The target is virginiamycin B lyase from Clostridiaceae.

Target sequence: MNIKISEYNLPIEKSGPYGITVGPDGAIWFTENAGNRIGRITTSGEFVEYPLPTKNAKPHAITSGKDGDLWFTEWGSNKIGRITPYGEITEYQIPTPVSEPHGLVLEPYGAIWFSEESDKIGQLVY

Starting binder: LSLNLKPSDFATPEGREKVISEQARVNFKLIREGLDDDPEAVKAVQKQGREIREEYKREEAAKQ

Co-folded model of the target and the binder:
């Protein structure tokens, strides 16, 4: 089996990409932990950057949602974020302070589950 | 910083590609100007986009 690896430079230095997923629009969506942004790259290599409205949010993991949206954790600001393919961002406070959220996934019936280093598993129903 | 968009841009696939391109242009300008460290500047652009999309949704609902 032969594989080919290609690499794409992010358009903004020191972005520090972390989590990555396929979005509902077919593009690749990723978090920029250091850059405090959500990024999107098309399979043809075109980038869009979406600054987060909360400073030092330190976004970590990202996944597709059930309604054409994406969900992500904000480790630094203790929130769960939502972004639409049109760049509309909504942020939701996690009840436990300093919960340190990391990974998240969509379950088959539409809830979002996420891990908290504070020894909890969160569930978000919408 | 202004999005060059109108509600009807959300109606077609071509218009929705324009929405994405305008978001890219304005967000890169925010970042180049260092305004992405100002939460109010970021929120202002997002509010603009949300209001245009909400107007489109109201117009579509009125047709039904």
């Amino acid at each position: 089996m032969n594989i080919k690896i290609s690499e794409y430079n992010l358009p903004i230095e020191k972005s520090g990409p972390y989590g990555i997923t396929v979005g509902p629009d077919g593009a690749i969506w990723f978090t920029e932990n250091a850059g405090n942004r959500i990024g999107r790259i098309t399979t043809s290599g075109e980038f869009v950057e979406y600054p987060l409205p909360t400073k030092n949010a330190k976004p970590h993991a990202i996944t597709s949602g059930k309604d054409g949206d994406l969900w992500f954790t904000e480790w630094g600001s203790n929130k769960i974020g939502r972004i639409t393919p049109y760049g509309e961002i909504t942020e939701y406070q996690i009840p436990t302070p300093v919960s340190e959220p990391h990974g998240l996934v969509l379950e088959p019936y539409g809830a979002i589950w996420f891990s908290e280093e504070s020894d909890k598993i969160g569930q978000l129903v919408y | 910083l202004s999005l060059n968009l109108k509600p009807s841009d959300f109606a077609t696939p071509e218009g929705r590609e324009k929405v994405i391109s305008e978001q890219a242009r304005v967000n890169f300008k925010l970042i180049r100007e260092g305004l992405d460290d100002d939460p109010e500047a970021v929120k202002a652009v997002q509010k603009q986009g949300r209001e245009i999309r909400e107007e489109y949704k109201r117009e579509e609902a009125a047709k039904q």

All structures and effects here were computed rather than measured, by comparing the predicted interfaces of the designs.

Trial 1 put R16M+F28S+Q46F+R50K into the starting binder, and the predicted effect was strongly negative. On binder helix 2, S28 gave up the phenylalanine's contacts with target P11, I12 and E49, while M16 still touched target Y86. On helix 3, F46 lost the glutamine's hydrogen bond to the target's P51 backbone. A new salt bridge from K50 to target E88 apparently could not offset these losses.

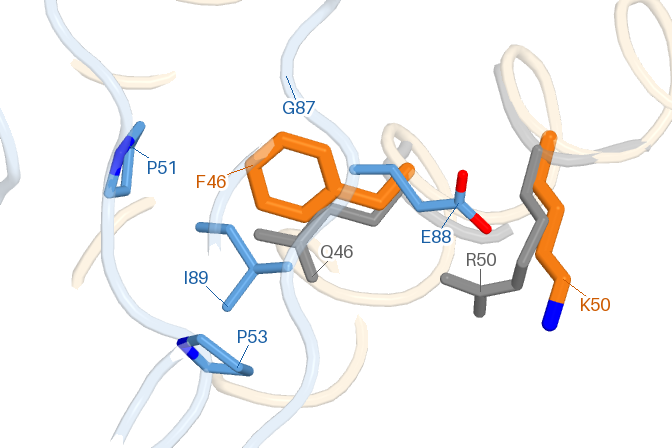
Q46F and R50K near target P51, E88 and I89, with old side chains gray, new ones orange and target residues blue. These views use one predicted model apiece and draw its polar contacts as dashes; the description keeps to bonds found in a majority of the models.

Trial 2, D37S+Q46F, had a large negative predicted effect. Loop position 37 only grazed target K55 either way. F46 lay against target Y50, P51, G87 and I89 but could not donate the backbone hydrogen bond, and binder D36 lost its salt bridge to target R37. Extra packing seemed a poor trade for those polar bonds.

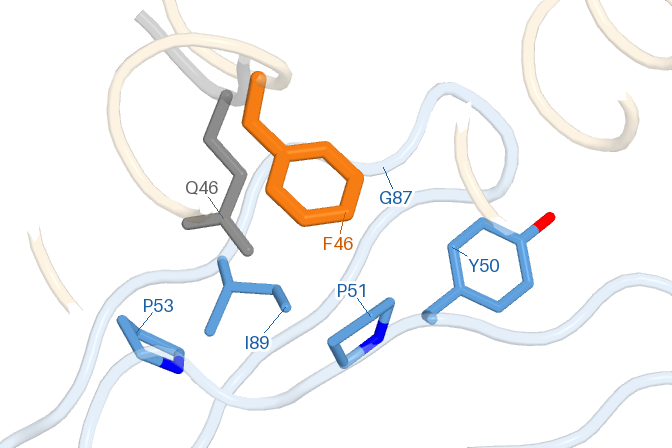
Q46F among target Y50, P51, G87 and I89.

Trial 3 tried F28H+I31V+K43V+R53E, with a strongly negative predicted effect. The variant had no reliable placement, so its contacts were unknown. Binder R53 had formed a salt bridge with target E88, which a glutamate might repel, but the other three mutations also altered contacting residues.

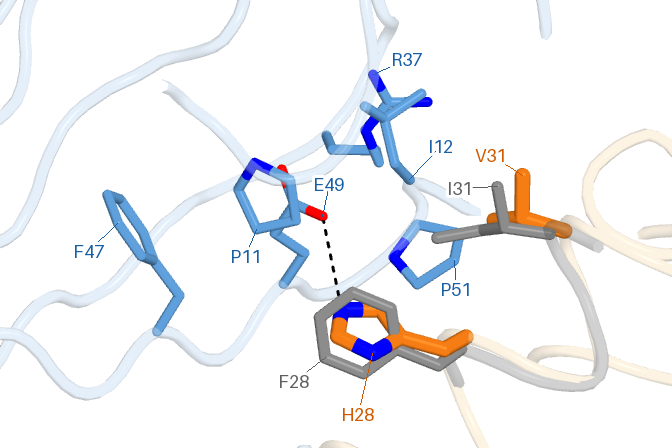
I31V and F28H near target P11, I12, R37 and E49.

For I20S+F28L in trial 4, the predicted effect was neutral. S20 hydrogen bonded to target R40, where isoleucine had simply rested against it, and L28 kept target I12 but let go of P11 and E49. Binder Q23 gained a hydrogen bond to target Y50, while binder V19 left target Y86. The gains and losses may have cancelled, and the starting binder remained the current lead.

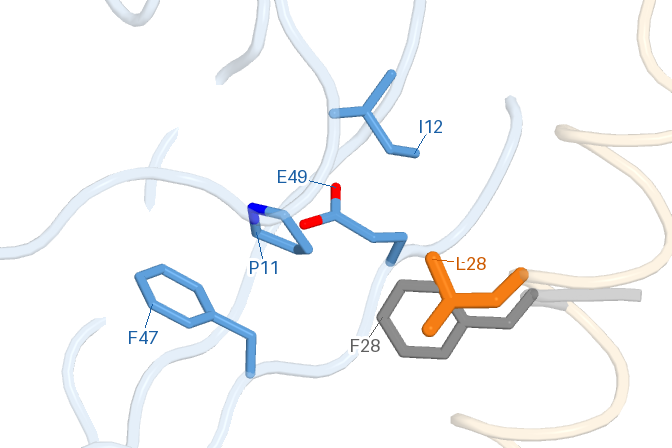
F28L beside target P11, I12, F47 and E49.

Trial 5 made the single mutation R53H, and its predicted effect was positive. This helix 3 residue still sat against target Y86 and E88, with a hydrogen bond to E88 replacing the salt bridge, although binder R50 stopped touching E88. Perhaps a compact ring suited this spot better than a long, flexible arginine. The variant became the current lead.

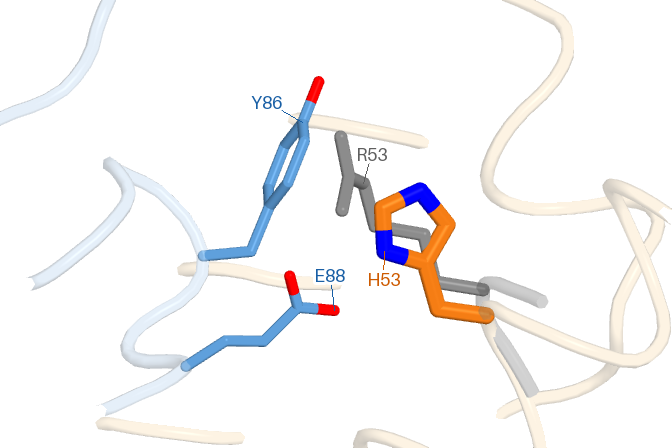
R53H beside target Y86 and E88.

In trial 6, V42N produced a large negative predicted effect. The helix 3 valine had nestled against target P51 and P53. Asparagine hydrogen bonded to the target backbone at P51 and L52 but lost the P53 contact. Proline rings offer a nonpolar surface, so the new bonds probably did not repay the cost of stripping water from an amide.

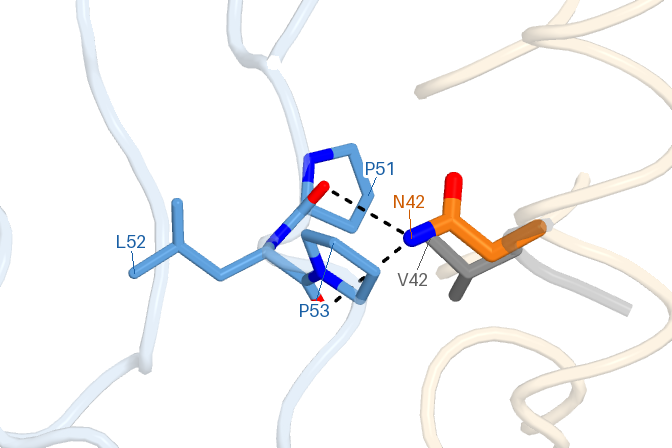
V42N beside target P51, L52 and P53.

Trial 7 tested Q46W alone. The predicted effect was strongly negative, and the binder could not be placed with confidence. This isolated position 46 as sensitive: a bulky indole presumably could not fit where the slim glutamine had reached the target's P51 backbone.

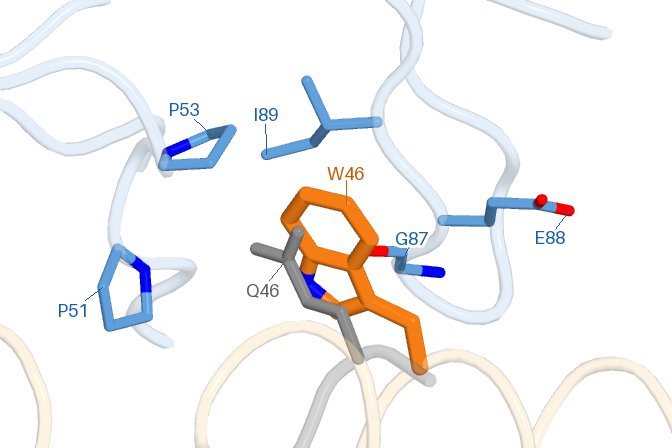
Q46W near target P51, P53, G87 and I89.

The predicted effect of trial 8, V19L+P39F, was strongly negative. L19 kept the contact with target Y86, and F39, early in helix 3, touched target P53 and T54 as well as the proline's partner, K55. Farther off, binder F28 lost target P11 and binder I31 lost target E49. The contacts did not clearly explain so large a drop.

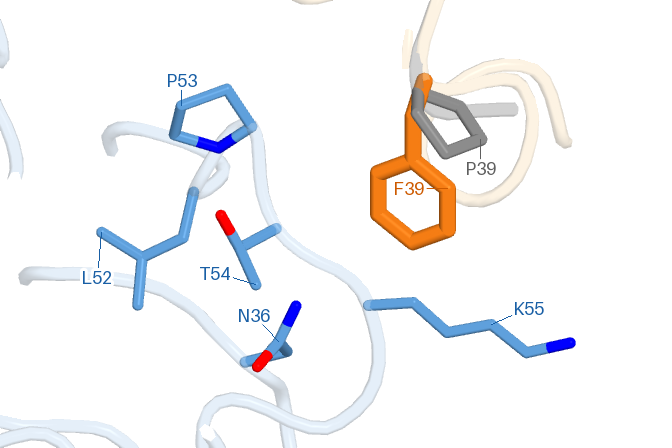
P39F near target P53, T54 and K55.

Trial 9 combined Q23S+D36Q, for a neutral predicted effect. S23 lost the glutamine's hydrogen bond to the target's Y86 backbone. In the binder loop, Q36 exchanged the salt bridge with target R37 for hydrogen bonds to R37 and the target backbone at G35 and N36. The two distant contacts lost in trial 8 vanished here too, suggesting that they mattered little. The current lead stayed.

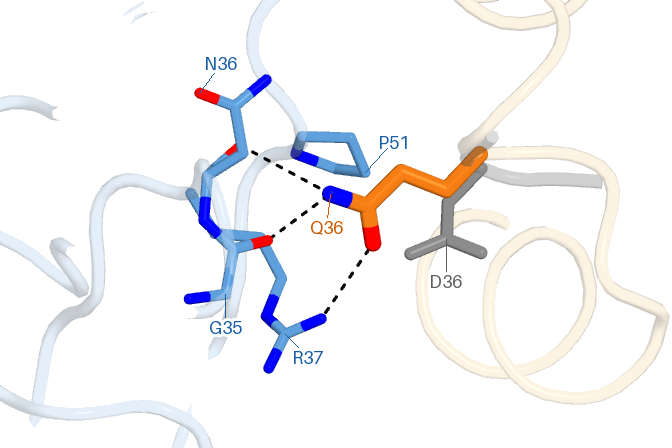
D36Q among target G35, N36, R37 and P51.

With I31L+D37H+Q46H+H53M, trial 10 gave a large negative predicted effect. No dependable arrangement of the complex emerged. The mutations replaced both Q46 and H53, which had hydrogen bonded to the target, and reshaped a residue that had touched target I12, R37, E49 and P51. No single cause could be picked out.

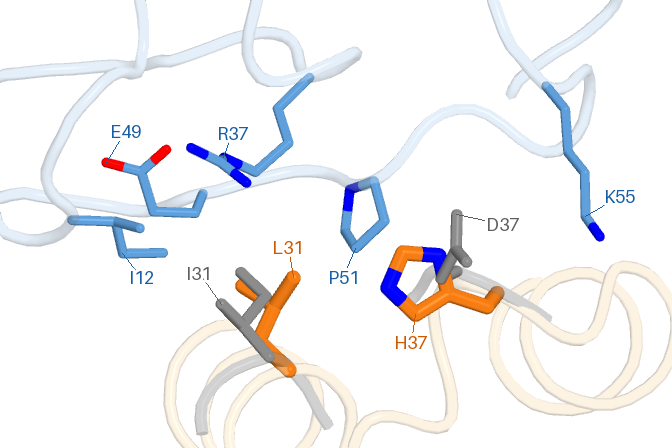
I31L and D37H near target I12, R37, P51 and K55.

Trial 11 was V42F+R50I, and the predicted effect was strongly negative. The binder's position was left uncertain. Phenylalanine may have been too large for the valine's place by the target prolines, but R50, which had hydrogen bonded to the target's I89 backbone, was removed at the same time.

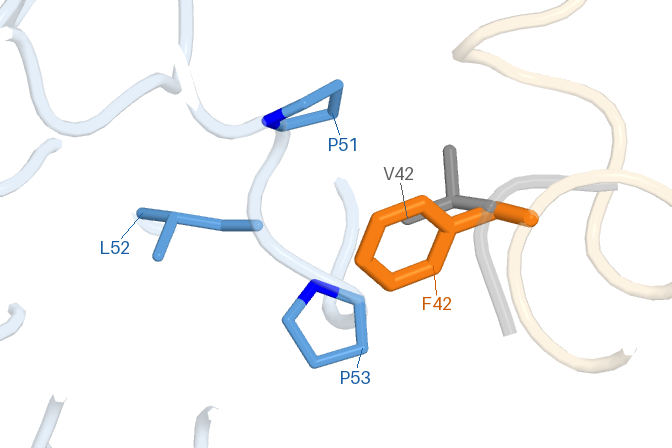
V42F beside target P51, L52 and P53.

Trial 12 introduced I20T+A24K+L30E+V42E, whose predicted effect was strongly negative. No trustworthy contacts could be read. In the current lead, A24 lay against target V48 and V42 against target P51 and P53, so putting charges on these nonpolar patches was a plausible cause.

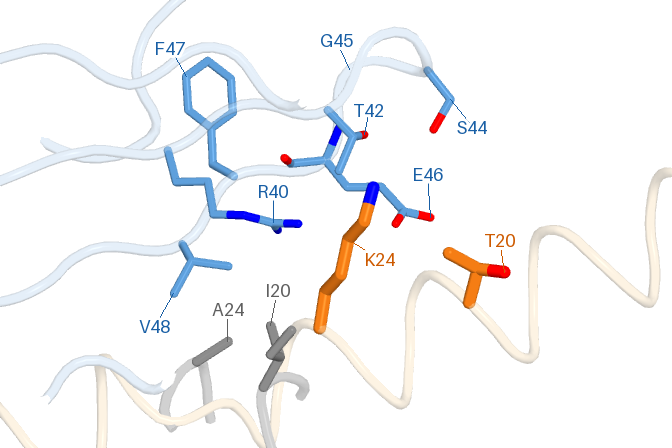
A24K and I20T near target R40, F47 and V48, with the variant laid onto the earlier design's pose.

V19H+D37N+Q46E+R50L followed in trial 13, with a large negative predicted effect and no convincing placement. Neither a charged glutamate nor a leucine side chain can donate a hydrogen bond, so the links from binder positions 46 and 50 to the target backbone at P51 and I89 were probably forfeited.

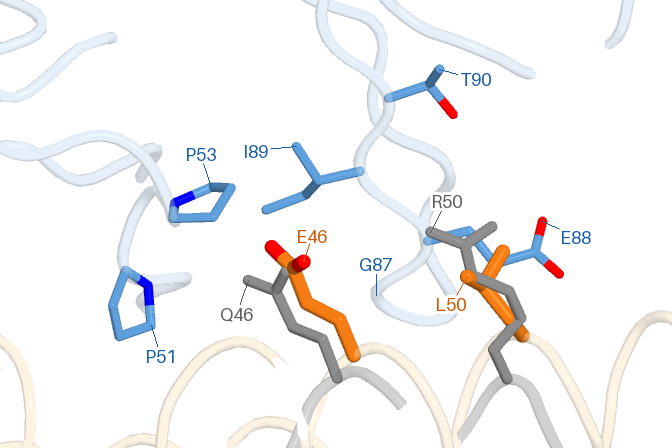
Q46E and R50L near target P51, E88 and I89.

Trial 14 tried L3F+G49F, and the predicted effect was positive. Loop position 3 made no lasting target contact before or after. On helix 3, F49 reached target Y86 and E88, where glycine had offered no side chain. Binder I20 also gained contact with target Y86, and binder Q23 with target Y50. Filling the space beside Y86 was the likelier explanation, though it was not tested alone. Both mutations entered the current lead.

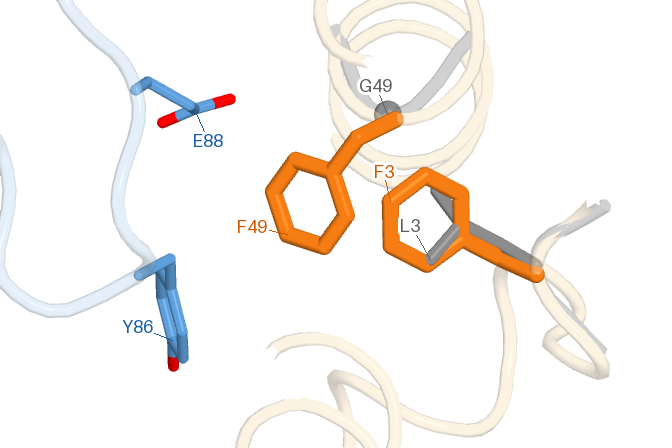
G49F and L3F, shown with target Y86 and E88.

In trial 15, the predicted effect of F28R was neutral. A nonpolar contact with target I12 gave way to a salt bridge with target E49, apparently an even exchange, and the mutation was not kept.

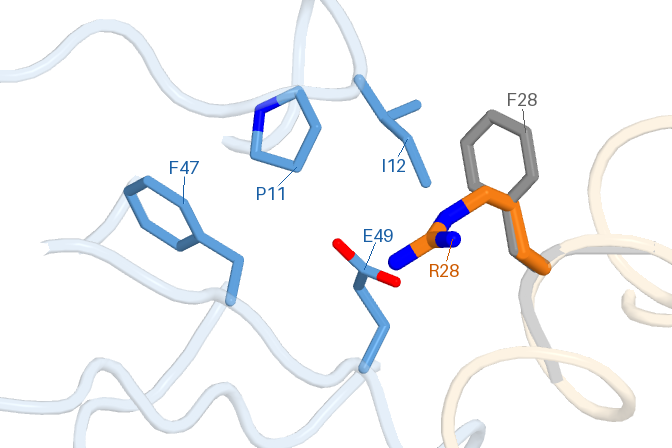
F28R near target P11, I12, F47 and E49.

Trial 16, A24V, had a negative predicted effect. Both residues touched target V48 from helix 2, so the added bulk found no new partner. Binder F28 picked up target P11 and E49, but binder E54 came close to the like-charged target E88. The branched side chain may have nudged the binder into a less favorable position.

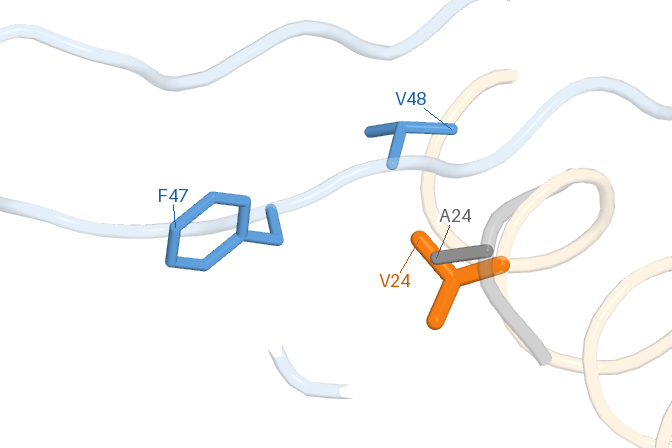
A24V beside target F47 and V48.

For trial 17, V19F+F28L+K43D+F49Y, the predicted effect was strongly negative. F19 and L28 kept their respective target partners, Y86 and I12. However, D43 only brushed target P53, and Y49 scarcely reached target Y86 and E88. Binder Q46, although unchanged, lost its hydrogen bond to the target's P51 backbone. This loosening along helix 3 seemed to outweigh new hydrogen bonds from binder Q23 and R32.

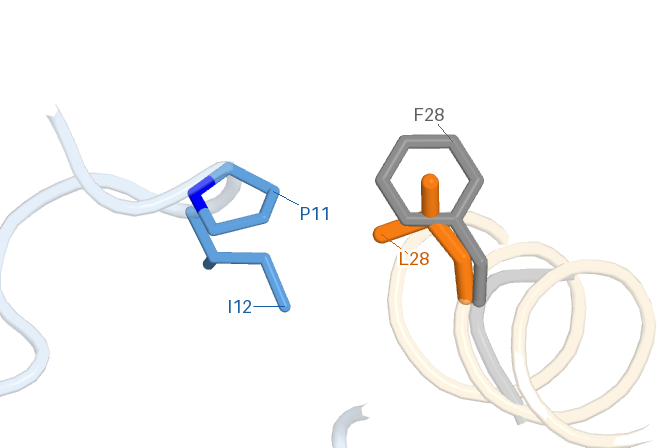
F28L beside target P11 and I12.

Trial 18 brought in R16V+I20Y+F28R+E55Q, with a positive predicted effect. Where I20 had touched target Y86, Y20 also covered target R40 and V48 and hydrogen bonded to the target's P85 backbone. R28 left target I12 to touch P11, form a salt bridge with E49 and hydrogen bond to the F47 backbone. V16 largely withdrew from target Y86, and position 55 stayed off the interface. Since F28R alone had been neutral, Y20 was a plausible contributor, though it was never isolated. All four mutations were kept.

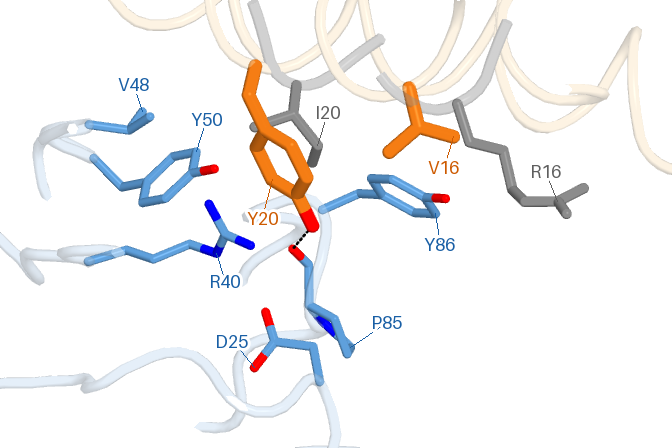
I20Y and R16V near target R40, V48, P85 and Y86.

The best design was the one from trial 18, carrying L3F+R16V+I20Y+F28R+G49F+R53H+E55Q. Relative to the start, the predicted effect was strongly positive, and the interface was modelled with confidence.

Final binder: LSFNLKPSDFATPEGVEKVYSEQARVNRKLIREGLDDDPEAVKAVQKQFREIHEQYKREEAAKQ

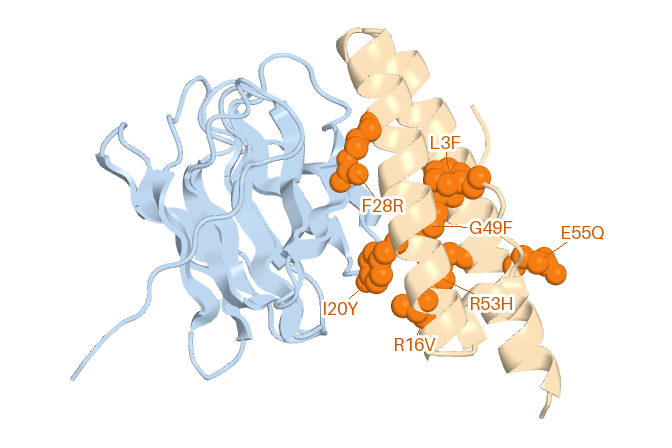
The whole final complex, with the target pale blue, the binder pale orange and side chains that differ from the start as orange spheres.

Overall, the predictions favored surrounding target Y86 with rings: binder F10, Y20, F49 and H53, with Y20 and H53 also supplying hydrogen bonds. They favored keeping glutamine at binder position 46 to bond with the target's P51 backbone, a small nonpolar valine at 42 against target P51 and P53, and alanine at 24 against target V48. Binder Q23, N27 and R50 made further bonds to the target backbone, though none was tested alone. Binder positions 28 and 36 looked more tolerant, with 28 accepting either a nonpolar contact or an arginine paired with target E49.

The predictions argued against an aromatic residue at binder position 46, a polar one at 42 and extra bulk at 24. Every variant that replaced Q46 or V42 fared much worse, even when the new side chain touched more of the target or added hydrogen bonds.